The binder covers a face of 30S ribosomal protein S6 from Phascolarctobacterium that is built mainly of β-strands. Aliphatic and aromatic side chains lie exposed there among glutamates and lysines, with a loop and a helical stretch completing the site.

Target sequence: MRKEYEMVFIVKPIEKKQFEVAIQKIENIITDNGDDIKVTERWGKKHIAYQINGFNEGLFAFIIFQAEDKTVKNLEKMINHTDEIIQNMIIRKEMESSKQLYRLK

The starting antibody Fv: VH: EVQLVESGGGLVKPGGSLRLSCAASGYNFSYYFMHWVRQAPGKGLEWIGYILPKLGLIHYNEKFKTRFTISVDKAKNSAYLQMNSLRAEDTAVYYCTRARLHRTPLDYWGQGTLVTVSS VL: DIQMTQSPSSLSASVGDRVTITCRASEDIENYLAWYQQKPGKVPKLLIYDASKLRTGVPSRFSGTGSGTDYTLTISSLQPEDVATYFCQQYISQPFTFGQGTKLEIK

Modelled complex:
């Protein structure tokens, strides 16, 4: 039912106020569904190895949370409507990358 | 079957440079952290740094930050370690190894490639 | 930086013995702890992660326990193929760090 997820996302480097707003929006979606935030870390401004939307740096945040899959779907939907977030990655914590998971076809 | 194959090791003079390659297959390259770890002969393991290809996120062990550069070519599913200003103490087997997430272990390792820095 | 200290540095034991290797972190690592096995001439192999979870395919004689700063790898009945150097590693914070290793030999 609930699974552990890790999330990293990047906010435009000149949008410090929007960085905090984006973190709050993400945290609210998780907690509004009754899910749990385990860690929120503000990694701050970091260089990006290659440009994303014309930026070669961004404001990075890292969140560990436990949630139902629909919360992740809602997060992705909100991120798509949030111009300040230039990239993200949300991945379920799953240690076994079973060979069977990648053997289809 | 996840496979990681390092190449590019060899003998190099002190002060020289060398570029190591790690060819990855059997998984979605952009979505996993790729780490570089080294092991000096008869010694323990030392973490160099990582890259997450999808986000361009790089982090270095401070010890290596000024001399080593990690990069990727997503089209070739390959990671690289550029090593500059090499010293005798950089002599080691260099491994690429992957992690699913930031706070997960190193689940698959390449065979390693030996770098020898000697006059 | 979080220092990882293993004990003992080496040990010798007989087939069938219970073997215990310890790993101490310089600060709380919240069970973000892995154990790796490196057989002679081979690459490291993940055995145990999150302090106590056994990787698929690893024999059940291997187990991990611990919390906070103190962690233990146990081999319940030593086998000849367990000759290796064992490393612990923390992955709570960067730089990620390894213990110095424990070399295990058969008497």
């Amino acid at each position: 039912m609930r699974k552990e997820y890790e999330m990293v996302f990047i906010v435009k480097p000149i949008e410090k106020k929007q960085f905090e707003v984006a973190i709050q929006k993400i945290e609210n979606i998780i907690t509004d569904n009754g899910d749990d935030i385990k860690v929120t870390e503000r990694w701050g401004k970091k260089h990006i190895a290659y440009q994303i939307n014309g930026f070669n740096e961004g404001l990075f945040a890292f969140i560990i949370f436990q949630a139902e899959d629909k919360t992740v779907k809602n997060l992705e939907k909100m991120i798509n409507h949030t111009d300040e977030i230039i990239q993200n990655m949300i991945i379920r914590k799953e240690m076994e990358s079973s060979k069977q998971l990648y053997r289809l076809k | 079957e996840v496979q990681l194959v390092e190449s590019g090791g060899g003998l190099v003079k002190p002060g020289g440079s060398l570029r190591l390659s790690c060819a990855a297959s059997g998984y979605n390259f952009s979505y996993y952290f790729m780490h570089w770890v080294r092991q000096a002969p008869g010694k323990g393991l030392e973490w160099i740094g990582y890259i997450l290809p999808k986000l361009g996120l790089i982090h270095y062990n401070e010890k290596f930050k000024t001399r080593f550069t990690i990069s990727v070519d997503k089209a070739k599913n390959s990671a690289y370690l550029q090593m500059n200003s090499l010293r005798a103490e950089d002599t080691a087997v260099y491994y690429c190894t992957r992690a699913r997430l930031h706070r997960t272990p190193l689940d698959y390792w390449g065979q390693g490639t030996l770098v020898t820095v000697s006059s | 930086d979080i220092q990882m200290t293993q004990s003992p540095s080496s040990l010798s034991a007989s087939v069938g013995d219970r073997v215990t290797i310890t790993c101490r972190a310089s600060e709380d690592i919240e069970n973000y702890l892995a154990w790796y096995q490196q057989k002679p001439g081979k690459v490291p192999k993940l055995l145990i992660y999150d302090a106590s979870k056994l990787r698929t395919g690893v024999p059940s004689r291997f187990s991990g326990t611990g919390s906070g700063t103190d962690y233990t790898l146990t081999i319940s009945s030593l086998q000849p193929e367990d000759v290796a150097t064992y490393f612990c590693q923390q992955y709570i914070s960067q730089p990620f760090t390894f213990g110095q290793g424990t070399k295990l030999e058969i008497k």

All structures and binding changes described here come from a computational model assessing predicted interfaces, not from measurement. Binder residues carry HC (heavy chain) or LC (light chain), and unprefixed residues belong to the target. Numbering runs sequentially along each chain. Each mutant is built on the baseline, the best design so far, and its substitutions carry forward only if it improves on that design.

## Mutant 1

Once HC p.Leu55Ile/HC p.Arg103Asn/LC p.Asp50Thr is made, the predicted interaction with the target is severely undermined. In the baseline, HC Leu55 nestles against Val8, Ile10 and Gln87 through Met89, while HC Arg103 and LC Asp50 form salt bridges with Glu41 and Lys93, respectively. The mutant cannot be placed reliably, so the loss of both charges is only a plausible cause.

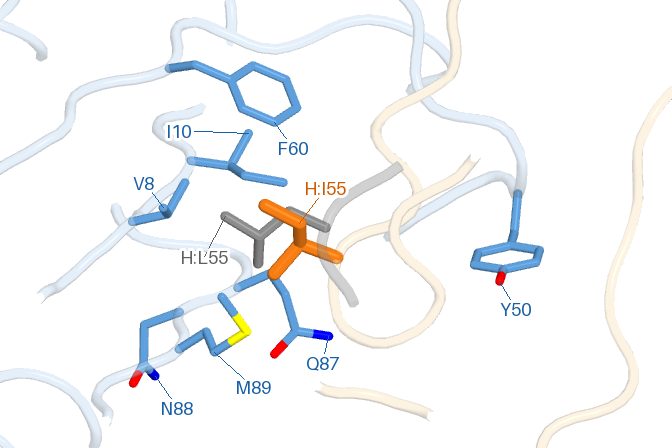
HC p.Leu55Ile, with the old side chain gray, the new one orange, and target residues including Val8, Ile10 and Met89 blue. Dashes in these pictures mark polar contacts in a single prediction; the description keeps to bonds found in a majority of the models.

## Mutant 2

The HC p.Ile51Ser/HC p.Gly56Asn variant is predicted to be a worse binder than the baseline. HC Ser51 gives up a glancing contact with Ala49. HC Asn56 keeps the glycine's backbone hydrogen bond to Ala49 and adds packing against Ile48 and Tyr50, so the contacts do not readily explain the decline.

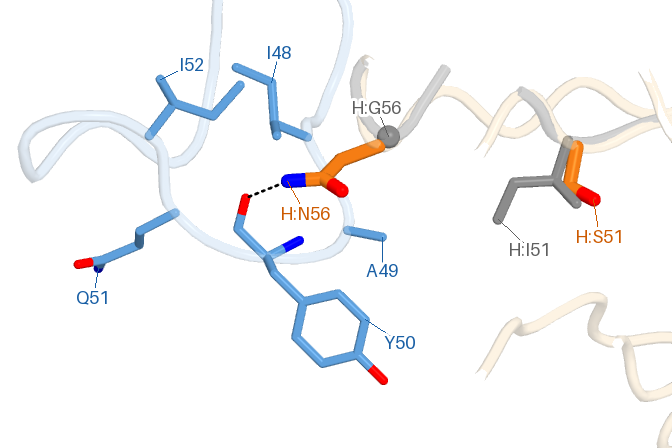
HC p.Ile51Ser/HC p.Gly56Asn beside target residues Ile48 through Ile52.

## Mutant 3

Applied to the baseline, HC p.Tyr31Lys/HC p.Arg100Lys strongly favors predicted binding, and both substitutions carry forward. The pose shifts. HC Lys31 keeps the tyrosine's contact with Met89 but leaves Ile91, which HC Lys100 now covers. Of the arginine's backbone partners, Arg92 and Glu94, HC Lys100 retains Arg92. The binder may sit better this way, but neither substitution can be credited alone.

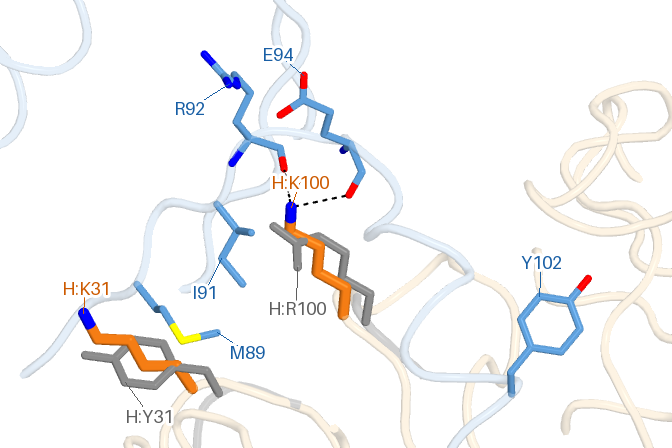
HC p.Tyr31Lys/HC p.Arg100Lys with target Met89, Ile91, Arg92 and Glu94.

## Mutant 4

Introduce HC p.Lys100Glu/HC p.Leu101Gln and what you get is essentially no shift in computed binding, so the baseline stands. HC Glu100 loses the hydrogen bond to Arg92 and only grazes Ile91. HC Gln101 preserves the leucine's packing against Glu6, Ile91 and Lys93 and adds a hydrogen bond to the Ile91 backbone. Loss and gain may cancel.

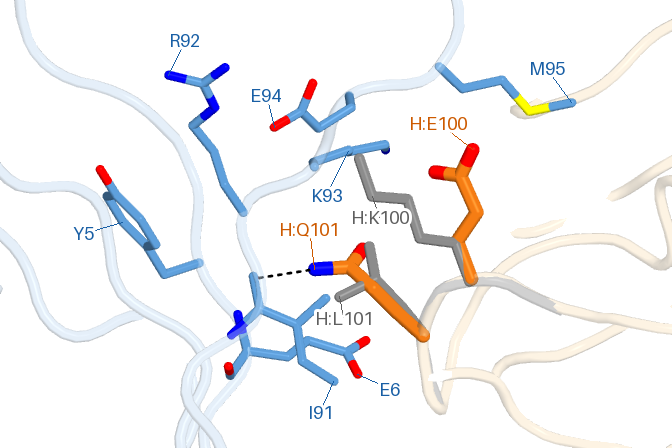
HC p.Lys100Glu/HC p.Leu101Gln with target Glu6 and Ile91 through Met95.

## Mutant 5

Once HC p.His102Val is made, the modelled interaction is strengthened, and this becomes the baseline. Like histidine, valine hydrogen-bonds to Glu6 through its backbone and rests against Trp43 and Phe62. With the partners unchanged, the likely explanation is that a compact, nonpolar side chain suits this aromatic patch better than a polar ring.

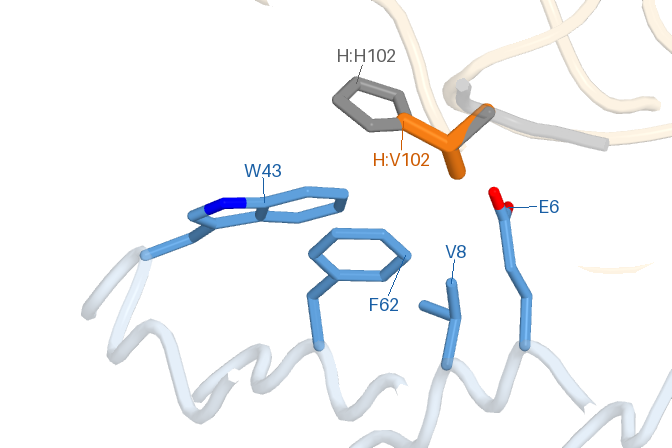
HC p.His102Val with target Glu6, Val8, Trp43 and Phe62.

## Mutant 6

The HC p.Arg103Ser variant is expected to bind far worse than the baseline. Serine hydrogen-bonds to Glu6 but replaces neither the arginine's salt bridge to Glu41 nor its packing against Phe62 and Ile64. The bridge from LC Asp50 to Lys93 also disappears. This position appears to need arginine's reach and positive charge.

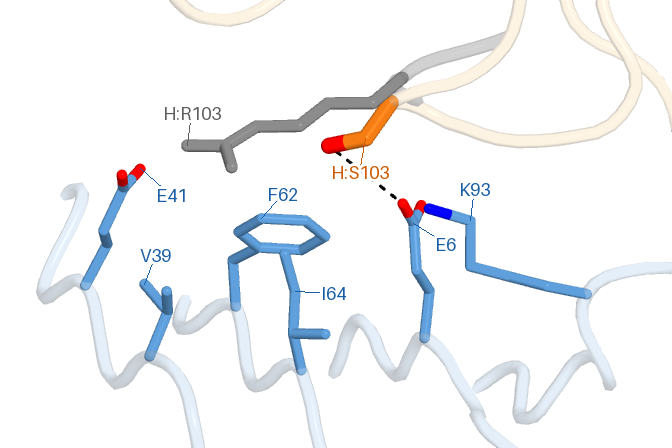
HC p.Arg103Ser with target Glu6, Glu41, Phe62 and Ile64.

## Mutant 7

Applied to the baseline, HC p.Leu55Trp disfavors modelled binding. Tryptophan keeps the leucine's partners, reaches Phe60 and hydrogen-bonds to Gln87 and Ala49. However, HC Lys54 loses its hydrogen bond to Asn88, HC Gly56 its backbone pairing with Ala49, and HC Ile58 its packing there. The large ring seems to gain contacts by displacing its own loop.

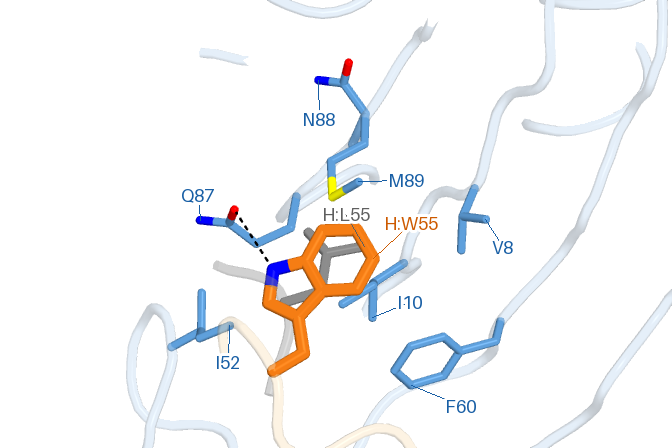
HC p.Leu55Trp with target Val8, Ile10, Phe60 and Gln87 through Met89.

## Mutant 8

Introduce LC p.Thr56Tyr and predicted binding stays about level, so threonine remains. It only brushes Glu96, and tyrosine finds no lasting partner, which suggests that this peripheral position contributes little.

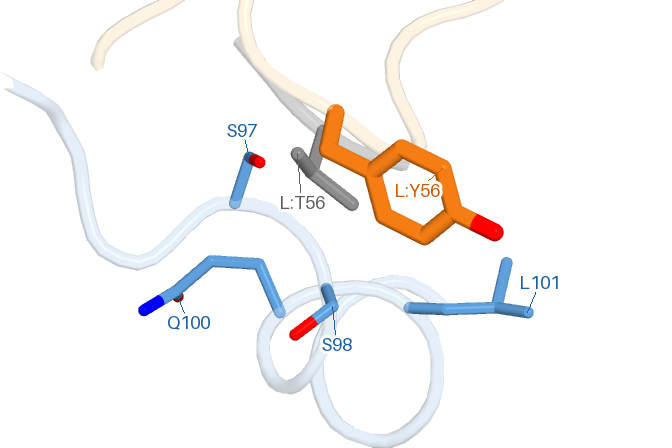
LC p.Thr56Tyr, with the old binder laid onto the new pose, near target Ser97, Ser98, Gln100 and Leu101.

## Mutant 9

Once HC p.Leu52Met/HC p.Leu55Ile/LC p.Tyr32His is made, the computed interaction is weakened. HC Met52 still lies against Met89, but HC Ile55 no longer reaches Ile10, and LC His32 drops faint contacts with Glu4 and Ile64. Despite new packing by HC Phe33 and HC Ile51, HC Lys54 releases Asn88 and Met89, and LC Asp50 loses its salt bridge. Isoleucine's branching may fit less well than leucine's, though its effect is not isolated.

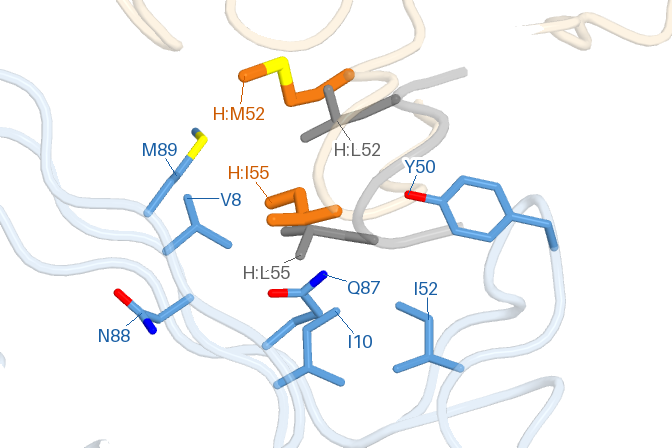
HC p.Leu52Met/HC p.Leu55Ile with target Val8, Ile10 and Gln87 through Met89.

## Mutant 10

The HC p.Lys100Arg/HC p.Thr104His/LC p.Gln94Phe variant is a better predicted binder than the baseline and replaces it. LC Phe94 meets Trp43, where glutamine has no stable contact, and HC His104 newly skims Glu96. HC Arg100 stays against Ile91 without the lysine's hydrogen bond to Arg92, and HC His59 loses its bond to Lys46. The new aromatic packing is an attractive explanation, but the three substitutions are not tested separately.

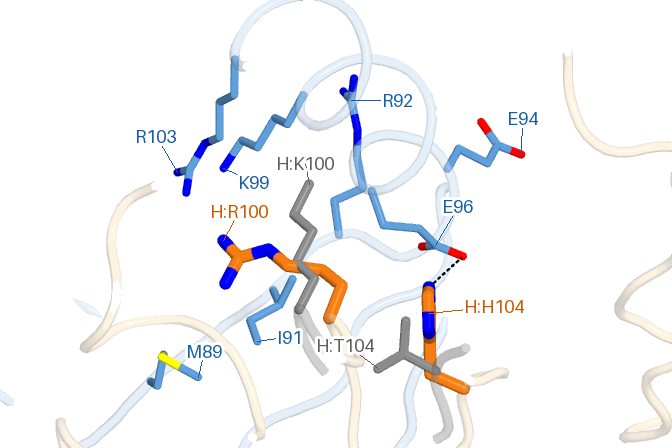
HC p.Lys100Arg/HC p.Thr104His with target Ile91, Arg92, Glu94 and Glu96.

## Mutant 11

Applied to the baseline, HC p.Leu57Ile/LC p.Asp50Asn/LC p.Phe94Tyr heavily disfavors predicted binding. HC Ile57 keeps Trp43 and Phe60 but loses Lys46, neutral LC Asn50 forfeits the salt bridge to Lys93, and LC Tyr94 comes away from Trp43. HC His59 also leaves Trp43, and backbone hydrogen bonds to Tyr50 and Lys46 vanish. Several of these losses probably add together.

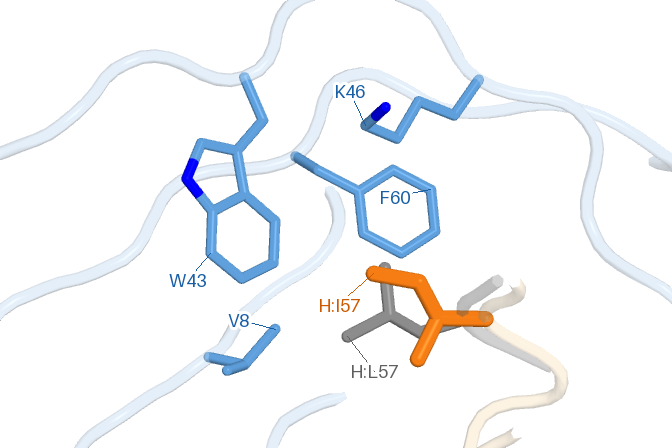
HC p.Leu57Ile with target Val8, Trp43, Lys46 and Phe60.

## Mutant 12

Introduce HC p.Arg100Leu/LC p.Tyr32Asn and the result is a decline in modelled binding. HC Leu100 covers Ile91 as arginine does, while LC Asn32 loses the tyrosine's light touch on Glu4, Ile64 and Lys93. HC Gly56 gains a backbone hydrogen bond to Tyr50 as HC Ile58 loses its own to Lys46. These small changes leave the cause unclear.

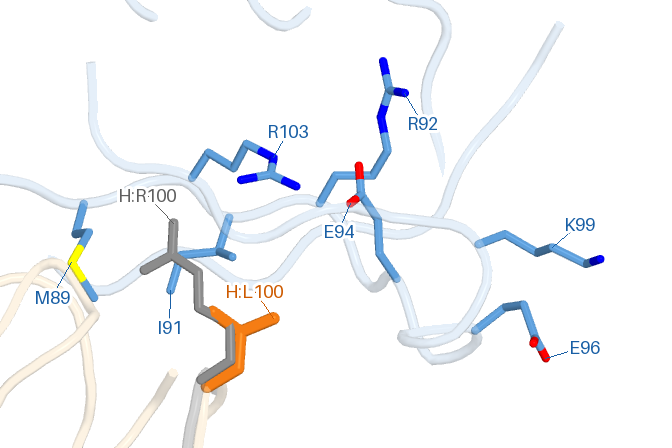
HC p.Arg100Leu with target Met89, Ile91, Arg92 and Glu94.

## Mutant 13

Once HC p.Gly56Asp/HC p.Val102Gln is made, the predicted interaction is greatly undermined. HC Asp56 still contacts Ala49 but loses the glycine's backbone-to-backbone pairing, and HC Ile58 lets go of Lys46 and Ala49. HC Gln102 keeps the valine's partners while placing a polar amide by Trp43 and Phe62. A disturbed loop, a poorer match to the aromatic patch, or both could be responsible.

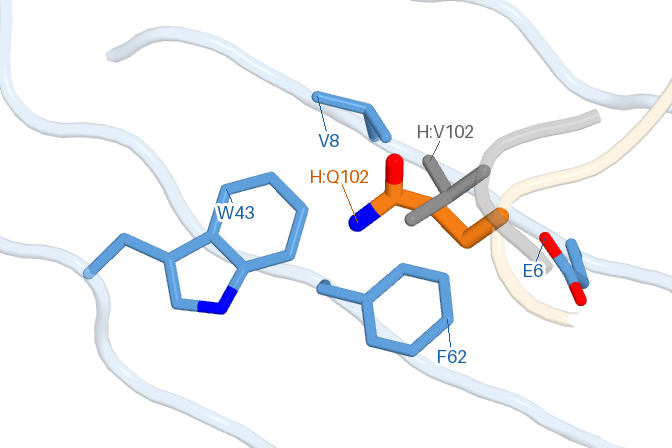
HC p.Val102Gln with target Glu6, Val8, Trp43 and Phe62.

## Mutant 14

The HC p.Leu57Phe/HC p.Ile58Trp variant is computed to be a worse binder than the baseline. HC Phe57 keeps Trp43 and Phe60 but trades Lys46 for Val8, Phe9 and Ile10. HC Trp58 moves its packing from Ala49 to Lys46 and hydrogen-bonds to the His47 backbone, while HC Lys54 leaves Met89. Extra bulk in this loop again seems to rearrange contacts without improving the fit.

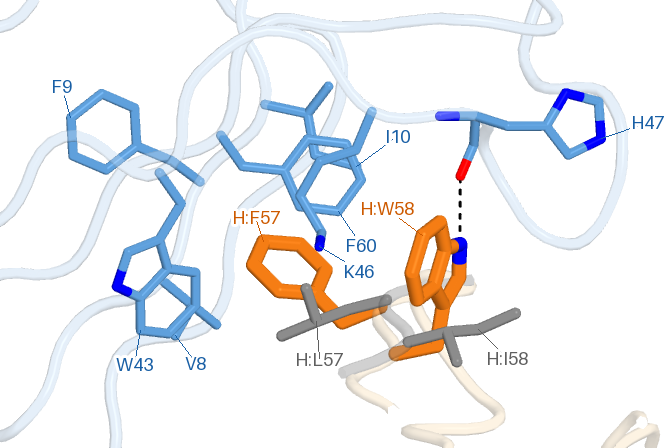
HC p.Leu57Phe/HC p.Ile58Trp with target Val8, Ile10, Trp43, Lys46, His47 and Phe60.

## Mutant 15

Applied to the baseline, HC p.Val102His sharply disfavors computed binding. Histidine still lies against Trp43 and Phe62 but exchanges the backbone hydrogen bond to Glu6 for a bond to Glu41. The pose shifts: HC His104 picks up Glu6, while HC Lys54 loses its bonds to Tyr50 and Asn88, and HC Ile58 its bond to Lys46. The reversion supports the reading of mutant 5 that valine fits this patch better.

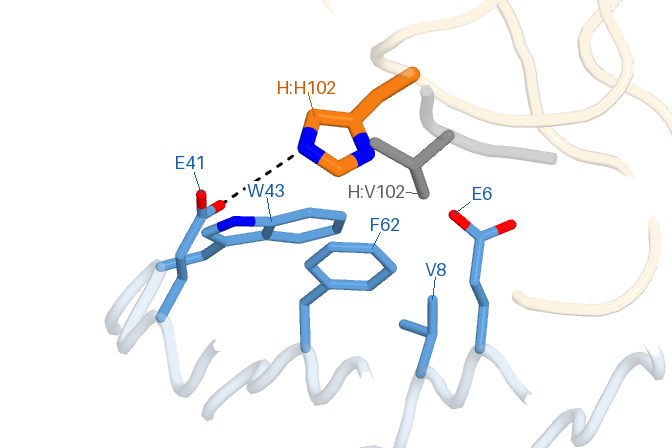
HC p.Val102His with target Glu6, Glu41, Trp43 and Phe62.

## The resulting design

The best design overall is mutant 10: VH: EVQLVESGGGLVKPGGSLRLSCAASGYNFSKYFMHWVRQAPGKGLEWIGYILPKLGLIHYNEKFKTRFTISVDKAKNSAYLQMNSLRAEDTAVYYCTRARLVRHPLDYWGQGTLVTVSS VL: DIQMTQSPSSLSASVGDRVTITCRASEDIENYLAWYQQKPGKVPKLLIYDASKLRTGVPSRFSGTGSGTDYTLTISSLQPEDVATYFCQQYISFPFTFGQGTKLEIK

It differs from the start by HC p.Tyr31Lys/HC p.His102Val/HC p.Thr104His/LC p.Gln94Phe, with HC position 100 back at arginine. Its interface is modelled with confidence, and its predicted binding is far better than that of the start.

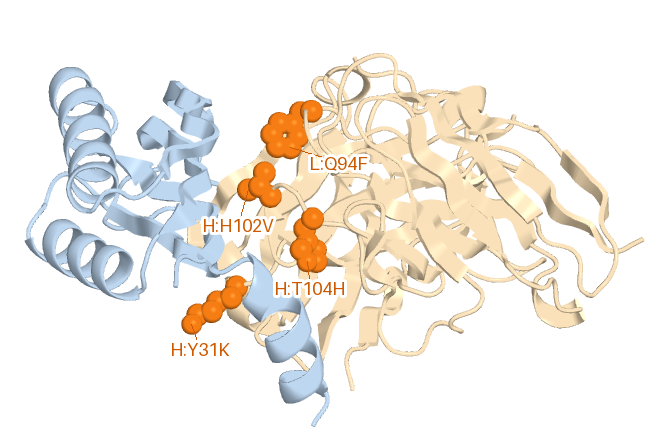
The whole final complex, with the target pale blue, the binder pale orange and the side chains that differ from the start as orange spheres.

The predictions favor close-fitting nonpolar cover for the target's strands: valine at HC 102 against Trp43 and Phe62, leucine at HC 55 against Val8 and Met89, and leucine at HC 57 against Trp43 and Phe60. LC Phe94, also on Trp43, and HC Lys31 are worth keeping, although their support, like that for HC Leu57, comes only from combined substitutions. Around this core, the predictions favor complementary charges, with HC Arg103 facing Glu41 and, less certainly, LC Asp50 facing Lys93. HC Arg100 and HC Leu101 cover Ile91 and appear to tolerate some change.

Glycine is preferred at HC 56, where the binder's backbone pairs with Ala49. The changes to avoid, as modelled, are larger aromatics or isoleucine in place of HC Leu55 and HC Leu57, polar side chains at HC 102, and removal of either salt bridge. Added contacts seem to be of little use on this surface when they cost the existing backbone hydrogen bonds.